# Fitting a helical minibinder to a phage tail protein

The site on this phage tail protein, from the Terrabacteria group, poses a problem of mixed chemistry. Its strands and loops set methionine, leucine and valine beside charges of both signs and exposed backbone, so a binder must cover greasy patches without stranding the polar groups nearby. All structures and binding effects described here come from prediction, not measurement.

Target sequence: MQHAVITELETSLAFDAEIDNPPSVKENFTTVFIDGNEVKRPDAVQHNGLINIVPQNPSSKIKSFIQNWASSRKKIRIMLDNGSTMYLLEGCYIRKMATENFSITIYYNSFKEA

Starting binder, 75 residues: FNLRRALKRIADDPEHEDATFRLYRLYTRYHREFGPTDGLDEARSREILEYMRREASDAEDAEAVAILEALLAAQ

The predicted pose of the binder on its target:
């Protein structure tokens, strides 16, 4: 887990969190047989993914934000700043939420970095 | 005046796409240095904008400075 500051673009509401991994481009391979040999070929590059986010000491306002986001199932944009890189994640929605600590698994449709 | 709405307007403007990253980096830097920003009043919002302007000026980021000065003047 690494530390990040998460900012929701609609409201600029920001909170500290631990994340499992930053967004990354994923390379996919398709296995084919050529003359009876296994050969891996590059496939389409994947820009979407999943991130687990564990809020750190979330205020009641942050808890309400997460709860409302989970119940609405709306797609939002977030900025994720891990101290080295700023990521803009687009098309974000919650896949899972733990009500005890407001930990979430989110899907993002694409990302940019700067 | 609402800082959060002002930042959203910049983020939604395609002509400010590159500047948006730099502005939000300054905003999260303030958050790290001075603590959570979830309870903003007008004085705190001005404090954050002034901080971001100083940091943008120190970084010689003329586009960010121009945006932040326009937001400060709107108050």
């Amino acid at each position: 887990m690494q530390h990040a500051v998460i900012t929701e673009l609609e409201t600029s509401l920001a909170f500290d969190a631990e994340i499992d991994n930053p967004p990354s481009v994923k390379e996919n391979f398709t296995t084919v047989f050529i003359d009876g040999n296994e050969v891996k070929r590059p496939d389409a590059v994947q820009h979407n993914g999943l991130i687990n986010i564990v809020p750190q000491n979330p205020s009641s306002k942050i808890k309400s934000f997460i709860q409302n986001w989970a119940s609405s199932r709306k797609k939002i944009r977030i900025m994720l700043d891990n101290g080295s890189t700023m990521y803009l994640l687009e098309g974000c929605y919650i896949r899972k939420m733990a009500t005890e600590n407001f930990s979430i698994t989110i899907y993002y449709n694409s990302f940019k970095e700067a | 005046f609402n800082l959060r709405r002002a930042l959203k307007r910049i983020a939604d403007d395609p002509e400010h796409e590159d500047a948006t990253f730099r502005l939000y980096r300054l905003y999260t830097r303030y958050h790290r240095e001075f603590g959570p920003t979830d309870g903003l009043d007008e004085a705190r919002s001005r404090e954050i904008l002034e901080y971001m302007r100083r940091e943008a000026s120190d970084a010689e980021d003329a586009e960010a400075v121009a945006i932040l000065e326009a937001l400060l003047a709107a108050q």

The binder presents mainly its second helix, supported by the first helix and a loop. Every edit is to the binder and is made on the best design so far.

## 1. P36G+R44T

Neither P36, in a loop, nor R44, in helix 3, touches the target steadily. When both edits are made, predicted affinity holds, and they are not kept. The new residues also stay clear. Elsewhere, binder R25 gains a salt bridge with target D81, while binder H31 loses contact with target F15.

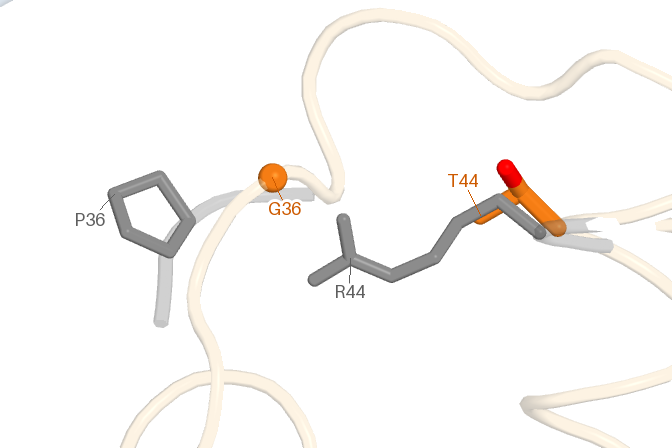
P36G+R44T, with old side chains gray and new ones orange; target residues, blue in close-ups, are too distant to draw here. Each close-up shows one of several predicted models, with close polar atoms joined by dashes; the discussion ignores those that don't recur across predictions.

## 2. D18E

D18 lies in helix 2 without a steady target partner. The interface with D18E is likely as good as before, and aspartate stays. Glutamate keeps the charge, and its extra reach finds no partner.

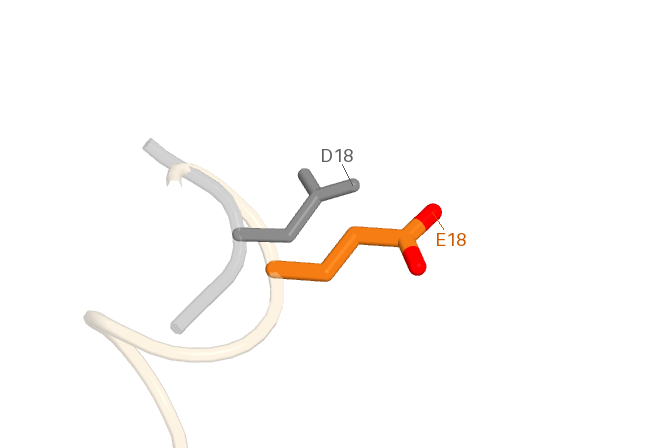
D18E, with no target residue near enough to draw.

## 3. R25M

R25, in helix 2, hydrogen-bonds to the backbone of target G83 and S84 and rests against M86. With R25M, the binder is predicted to grip far worse, and the edit is dropped. No reliable pose emerges. Methionine could supply greasy contact, but lacks the donors that those backbone carbonyls probably need.

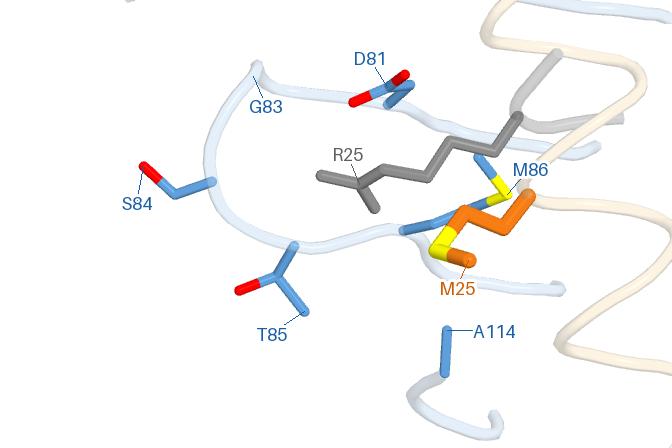
R25M beside target D81, G83, S84 and M86.

## 4. F21Y

F21, in helix 2, nestles among target M79, M86, L88 and K112 through A114. When tyrosine replaces it, predicted affinity falls sharply, so phenylalanine stays. The binder can no longer be placed with confidence. The added hydroxyl may be hard to accommodate in a close, largely nonpolar pocket.

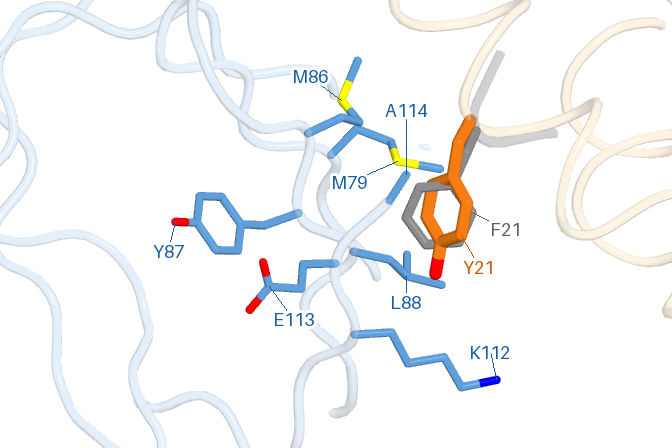
F21Y among target M79, M86, L88 and K112.

## 5. L7T+R25N

L7, in helix 1, grazes target S12, while R25 holds the G83–S84 backbone. The interface with L7T+R25N is likely far worse, and both edits are discarded. The pose is uncertain. Asparagine may be too short to replace arginine, though this pair cannot separate the two effects.

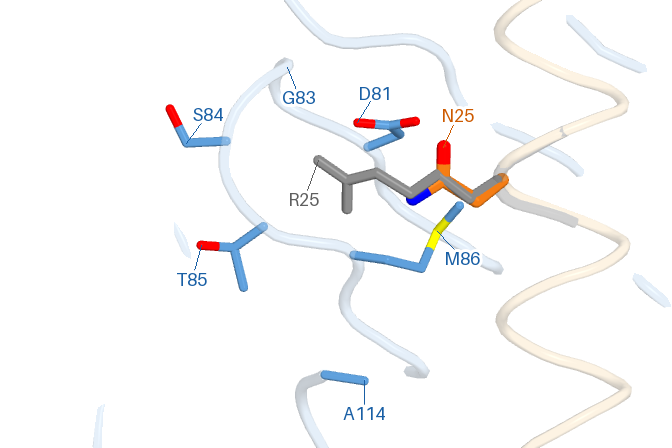
R25N, laid onto the earlier design's pose, near target D81, G83 and S84.

## 6. R4Y

R4, in helix 1, lies against target T11 and S12, near the like charge of K61. With R4Y, the modelled grip is far worse, and the edit is rejected. No dependable pose remains. Tyrosine removes the charge, but its rigid ring may not fit here.

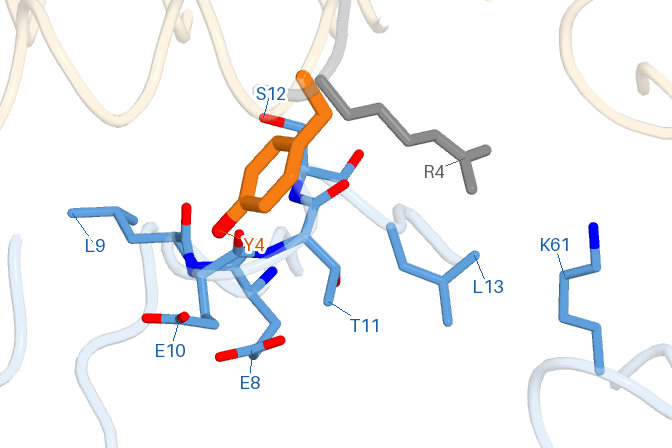
R4Y, laid onto the earlier design's pose, near target T11, S12 and K61.

## 7. H31Q

H31, in helix 2, contacts target V5, A14, F15 and D16, and hydrogen-bonds to the last. When glutamine takes its place, predicted affinity drops steeply, so histidine stays. The binding arrangement becomes unclear. Glutamine can also donate a hydrogen bond, which suggests that the flat ring's shape matters.

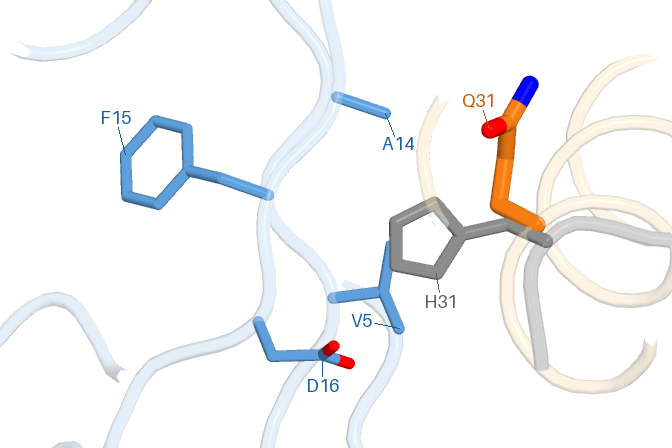
H31Q beside target V5, A14, F15 and D16.

## 8. R25I

R25 reaches past target M86 to bond with the loop backbone. The interface with R25I is likely much poorer, and the edit is dropped. Again, no pose is trustworthy. Short, branched isoleucine offers no side-chain hydrogen bonds, supporting the idea that greasy contact alone is insufficient.

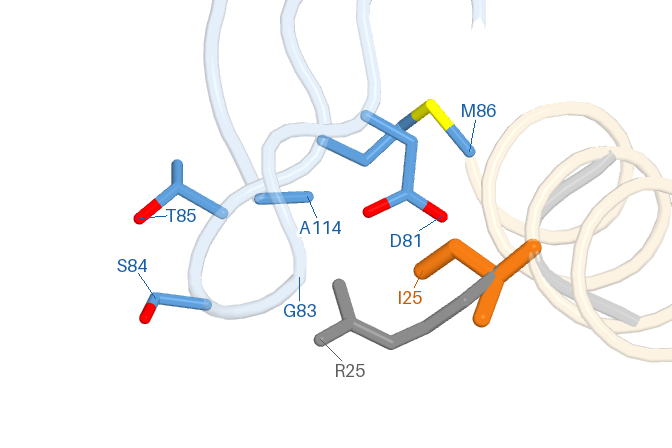
R25I, laid onto the earlier design's pose, near target G83, S84 and M86.

## 9. G39Y

G39, in the loop after helix 2, only brushes target K61. With G39Y, the binder is predicted to grip about the same, and glycine stays. The ring leans on K61, but covering a flexible lysine apparently earns little.

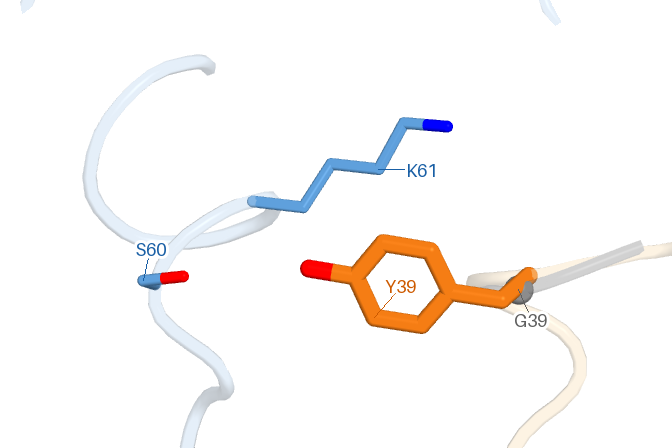
G39Y beside target S60 and K61.

## 10. R4T+E17R

R4 sits near target K61, and E17, in helix 2, forms a salt bridge with target K112. When both are replaced, predicted affinity holds, and the pair is not kept. T4 still touches T11 and S12 and hydrogen-bonds to the T11 backbone, whereas R17 faces K112 with a like charge. A gain and a loss may cancel, or both may be small.

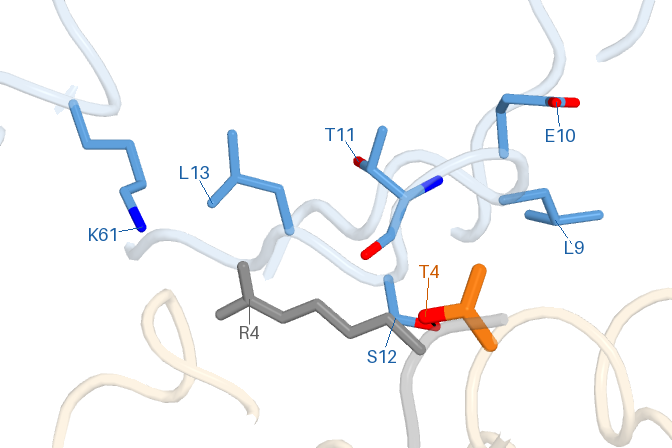
R4T beside target T11, S12 and K61.

## 11. R4A+D13N

R4 contacts target T11 and S12 close to K61; D13, in a loop, has no steady partner. The interface with R4A+D13N is likely better, and this becomes the best design so far. A4 touches only T11, and N13 remains unengaged. Alanine may relieve repulsion from K61 without tyrosine's bulk, but neither edit can be credited alone.

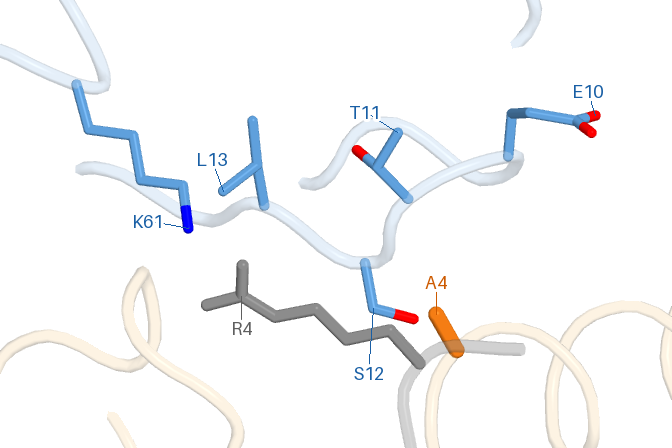
R4A beside target T11, S12 and K61.

## 12. F21W+H31M

F21 fills the pocket around target M79, M86 and L88, while H31 bonds to target D16 and contacts V5, A14 and F15. With F21W+H31M, the predicted grip is far worse, and neither edit is kept. W21 retains the pocket contacts and adds Y87, but M31 touches only A14. Binder Y24 now meets target L9, and P36 meets F15 and D16. Either edit could be responsible.

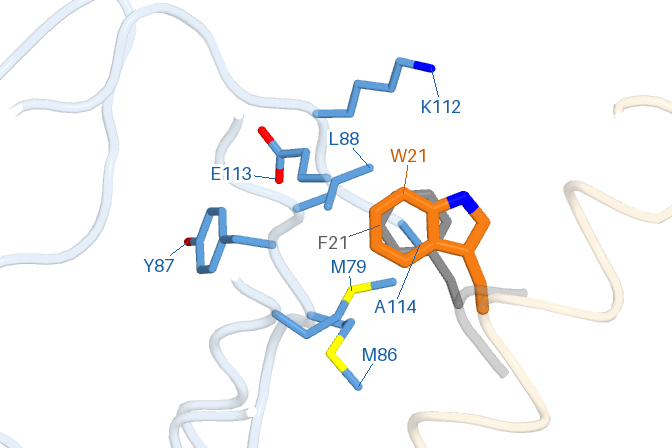
F21W among target M79, M86, Y87 and L88.

## 13. F21W

F21, in the same pocket, is now edited alone. When tryptophan goes in, predicted affinity falls sharply, and the edit is discarded. W21 again adds target Y87, while binder E17 loses its bridge to target K112. The larger ring may disturb the helix's seating. This edit suffices for a large loss, leaving the effect of H31M unresolved.

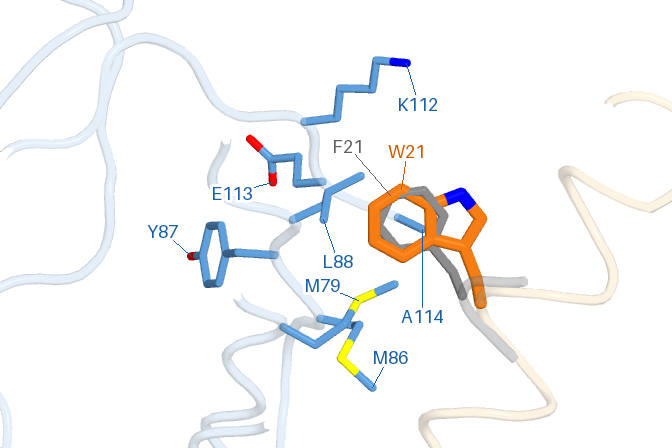
F21W with target M86, Y87, L88 and K112.

## 14. F21R

F21 covers target M79, M86, L88 and the final residues of the chain. The interface with F21R is likely far worse, so phenylalanine remains. R21 touches only A114. A charged side chain presumably avoids the greasy pocket and leaves it unfilled.

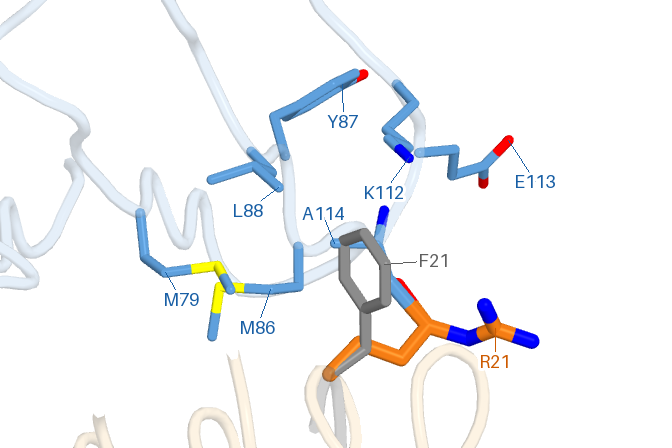
F21R near target M79, M86, L88 and A114.

## 15. R25N

In the best design so far, R25 forms a salt bridge with target D81, bonds to the S84 backbone and touches M86. With R25N alone, the binder is expected to grip far worse, and the edit is rejected. No convincing pose is found. Polarity without arginine's length and charge seems inadequate.

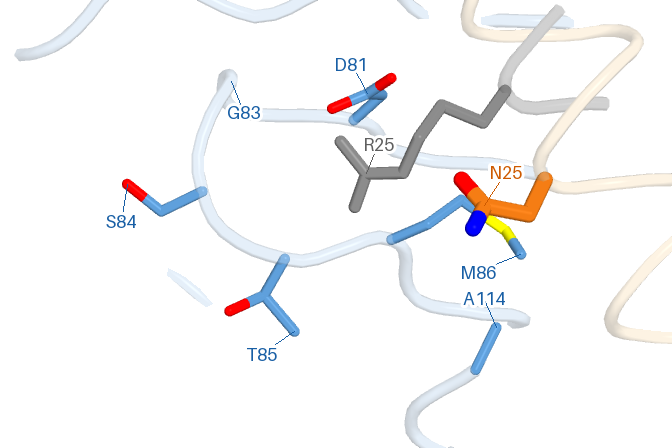
R25N near target D81, S84 and M86.

## 16. E17Y+Y27I

E17 pairs with target K112, and Y27, in helix 2, lies over target T7 and S12, bonding to the S12 backbone. When both are replaced, predicted affinity drops steeply, and neither edit is kept. Y17 rests on K112 without a salt bridge, I27 scarcely reaches S12, and binder Y24 picks up target L9. Since E17R was tolerated alongside R4T, losing Y27 is the likelier cause, though unproven.

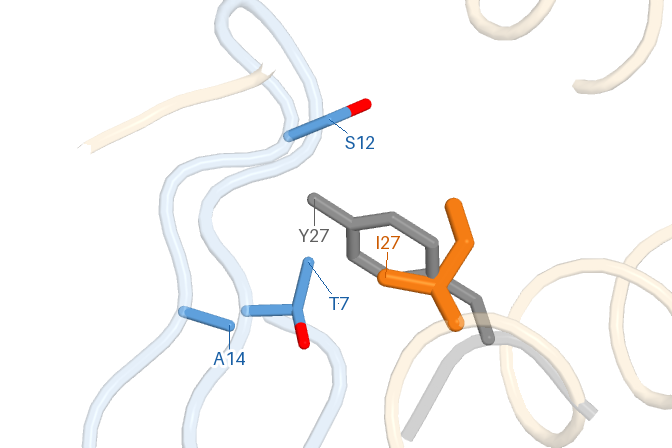
Y27I beside target T7, S12 and A14.

## 17. A6G

A6, in helix 1, makes no steady target contact. The interface with A6G is likely better, and the edit is carried forward. G6 makes no contact either, and glycine usually destabilizes helices, so the gain is unexplained.

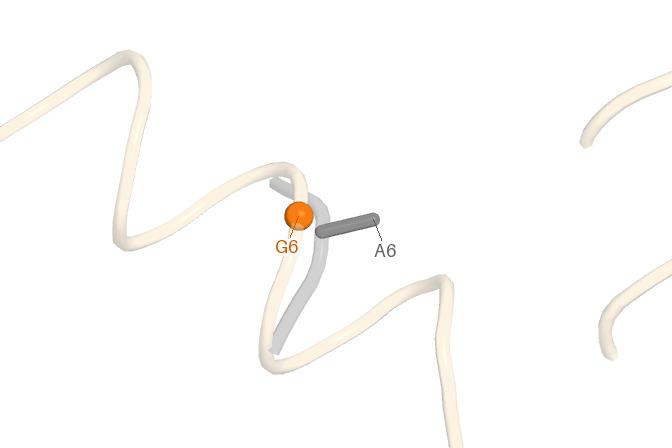
A6G, with no target residue near enough to draw.

## 18. G39D

In the best design so far, loop residue G39 has no steady partner. With G39D, the binder is predicted to grip better, and the edit is carried forward. D39 just grazes target K61, while binder H31 loses its packing against target D16. Attraction to the lysine, which neutral tyrosine could not offer, may help, although no salt bridge appears.

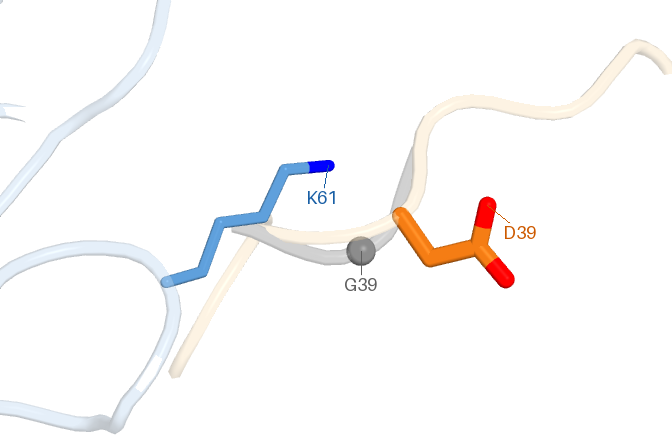
G39D beside target K61.

## 19. H16L

Binder H16, in the loop before helix 2, has no steady target contact. When leucine replaces it, predicted affinity holds, and histidine stays. L16 is likewise unengaged. Binder R25 trades its bonds to target D81 and S84 for one to the A114 backbone, while E17 settles against target K112 and Y24 against L9, apparently to no net effect.

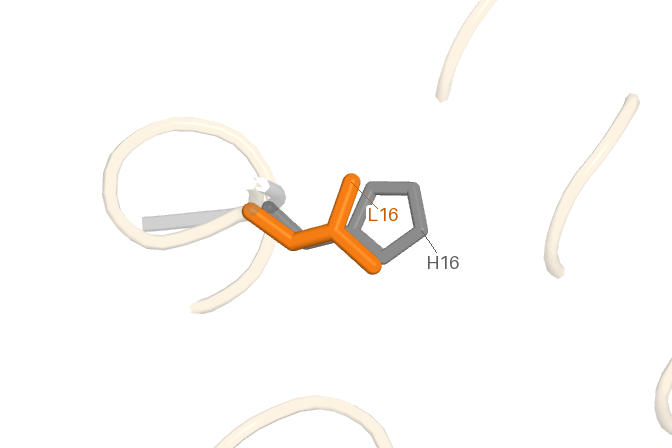
H16L, with no target residue near enough to draw.

## What this target asks of a binder

The best design overall carries R4A+A6G+D13N+G39D. It is predicted to bind far better than the start, with a confidently modelled interface.

Final binder: FNLARGLKRIADNPEHEDATFRLYRLYTRYHREFGPTDDLDEARSREILEYMRREASDAEDAEAVAILEALLAAQ

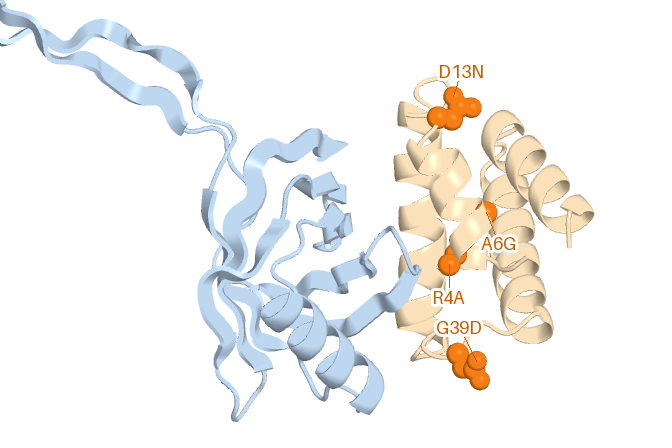
The final complex, with the target pale blue, the binder pale orange and side chains that differ from the start as orange spheres.

The predictions favor keeping helix 2 as the core of the interface. Position 21 wants phenylalanine against target M79, M86 and L88. Position 25 wants arginine's long, charged reach to target D81 and the neighboring backbone, and position 31 wants histidine at target D16. Tyrosine at 27, bonded to the target's S12 backbone, is probably worth preserving too.

Other contacts persist but were never edited: binder Y24 on target T7 and M79, T28 and R32 on V5 and D81, K8 with E10, D12 with R77, and D38 with S59 and K61. The bridge from binder E17 to target K112 appears more negotiable.

At the edge near target K61, the predictions favor an acid at 39 and, more tentatively, a small neutral residue at 4. They argue against tyrosine at 4, a larger or more polar residue at 21, a shorter, uncharged one at 25, and glutamine at 31.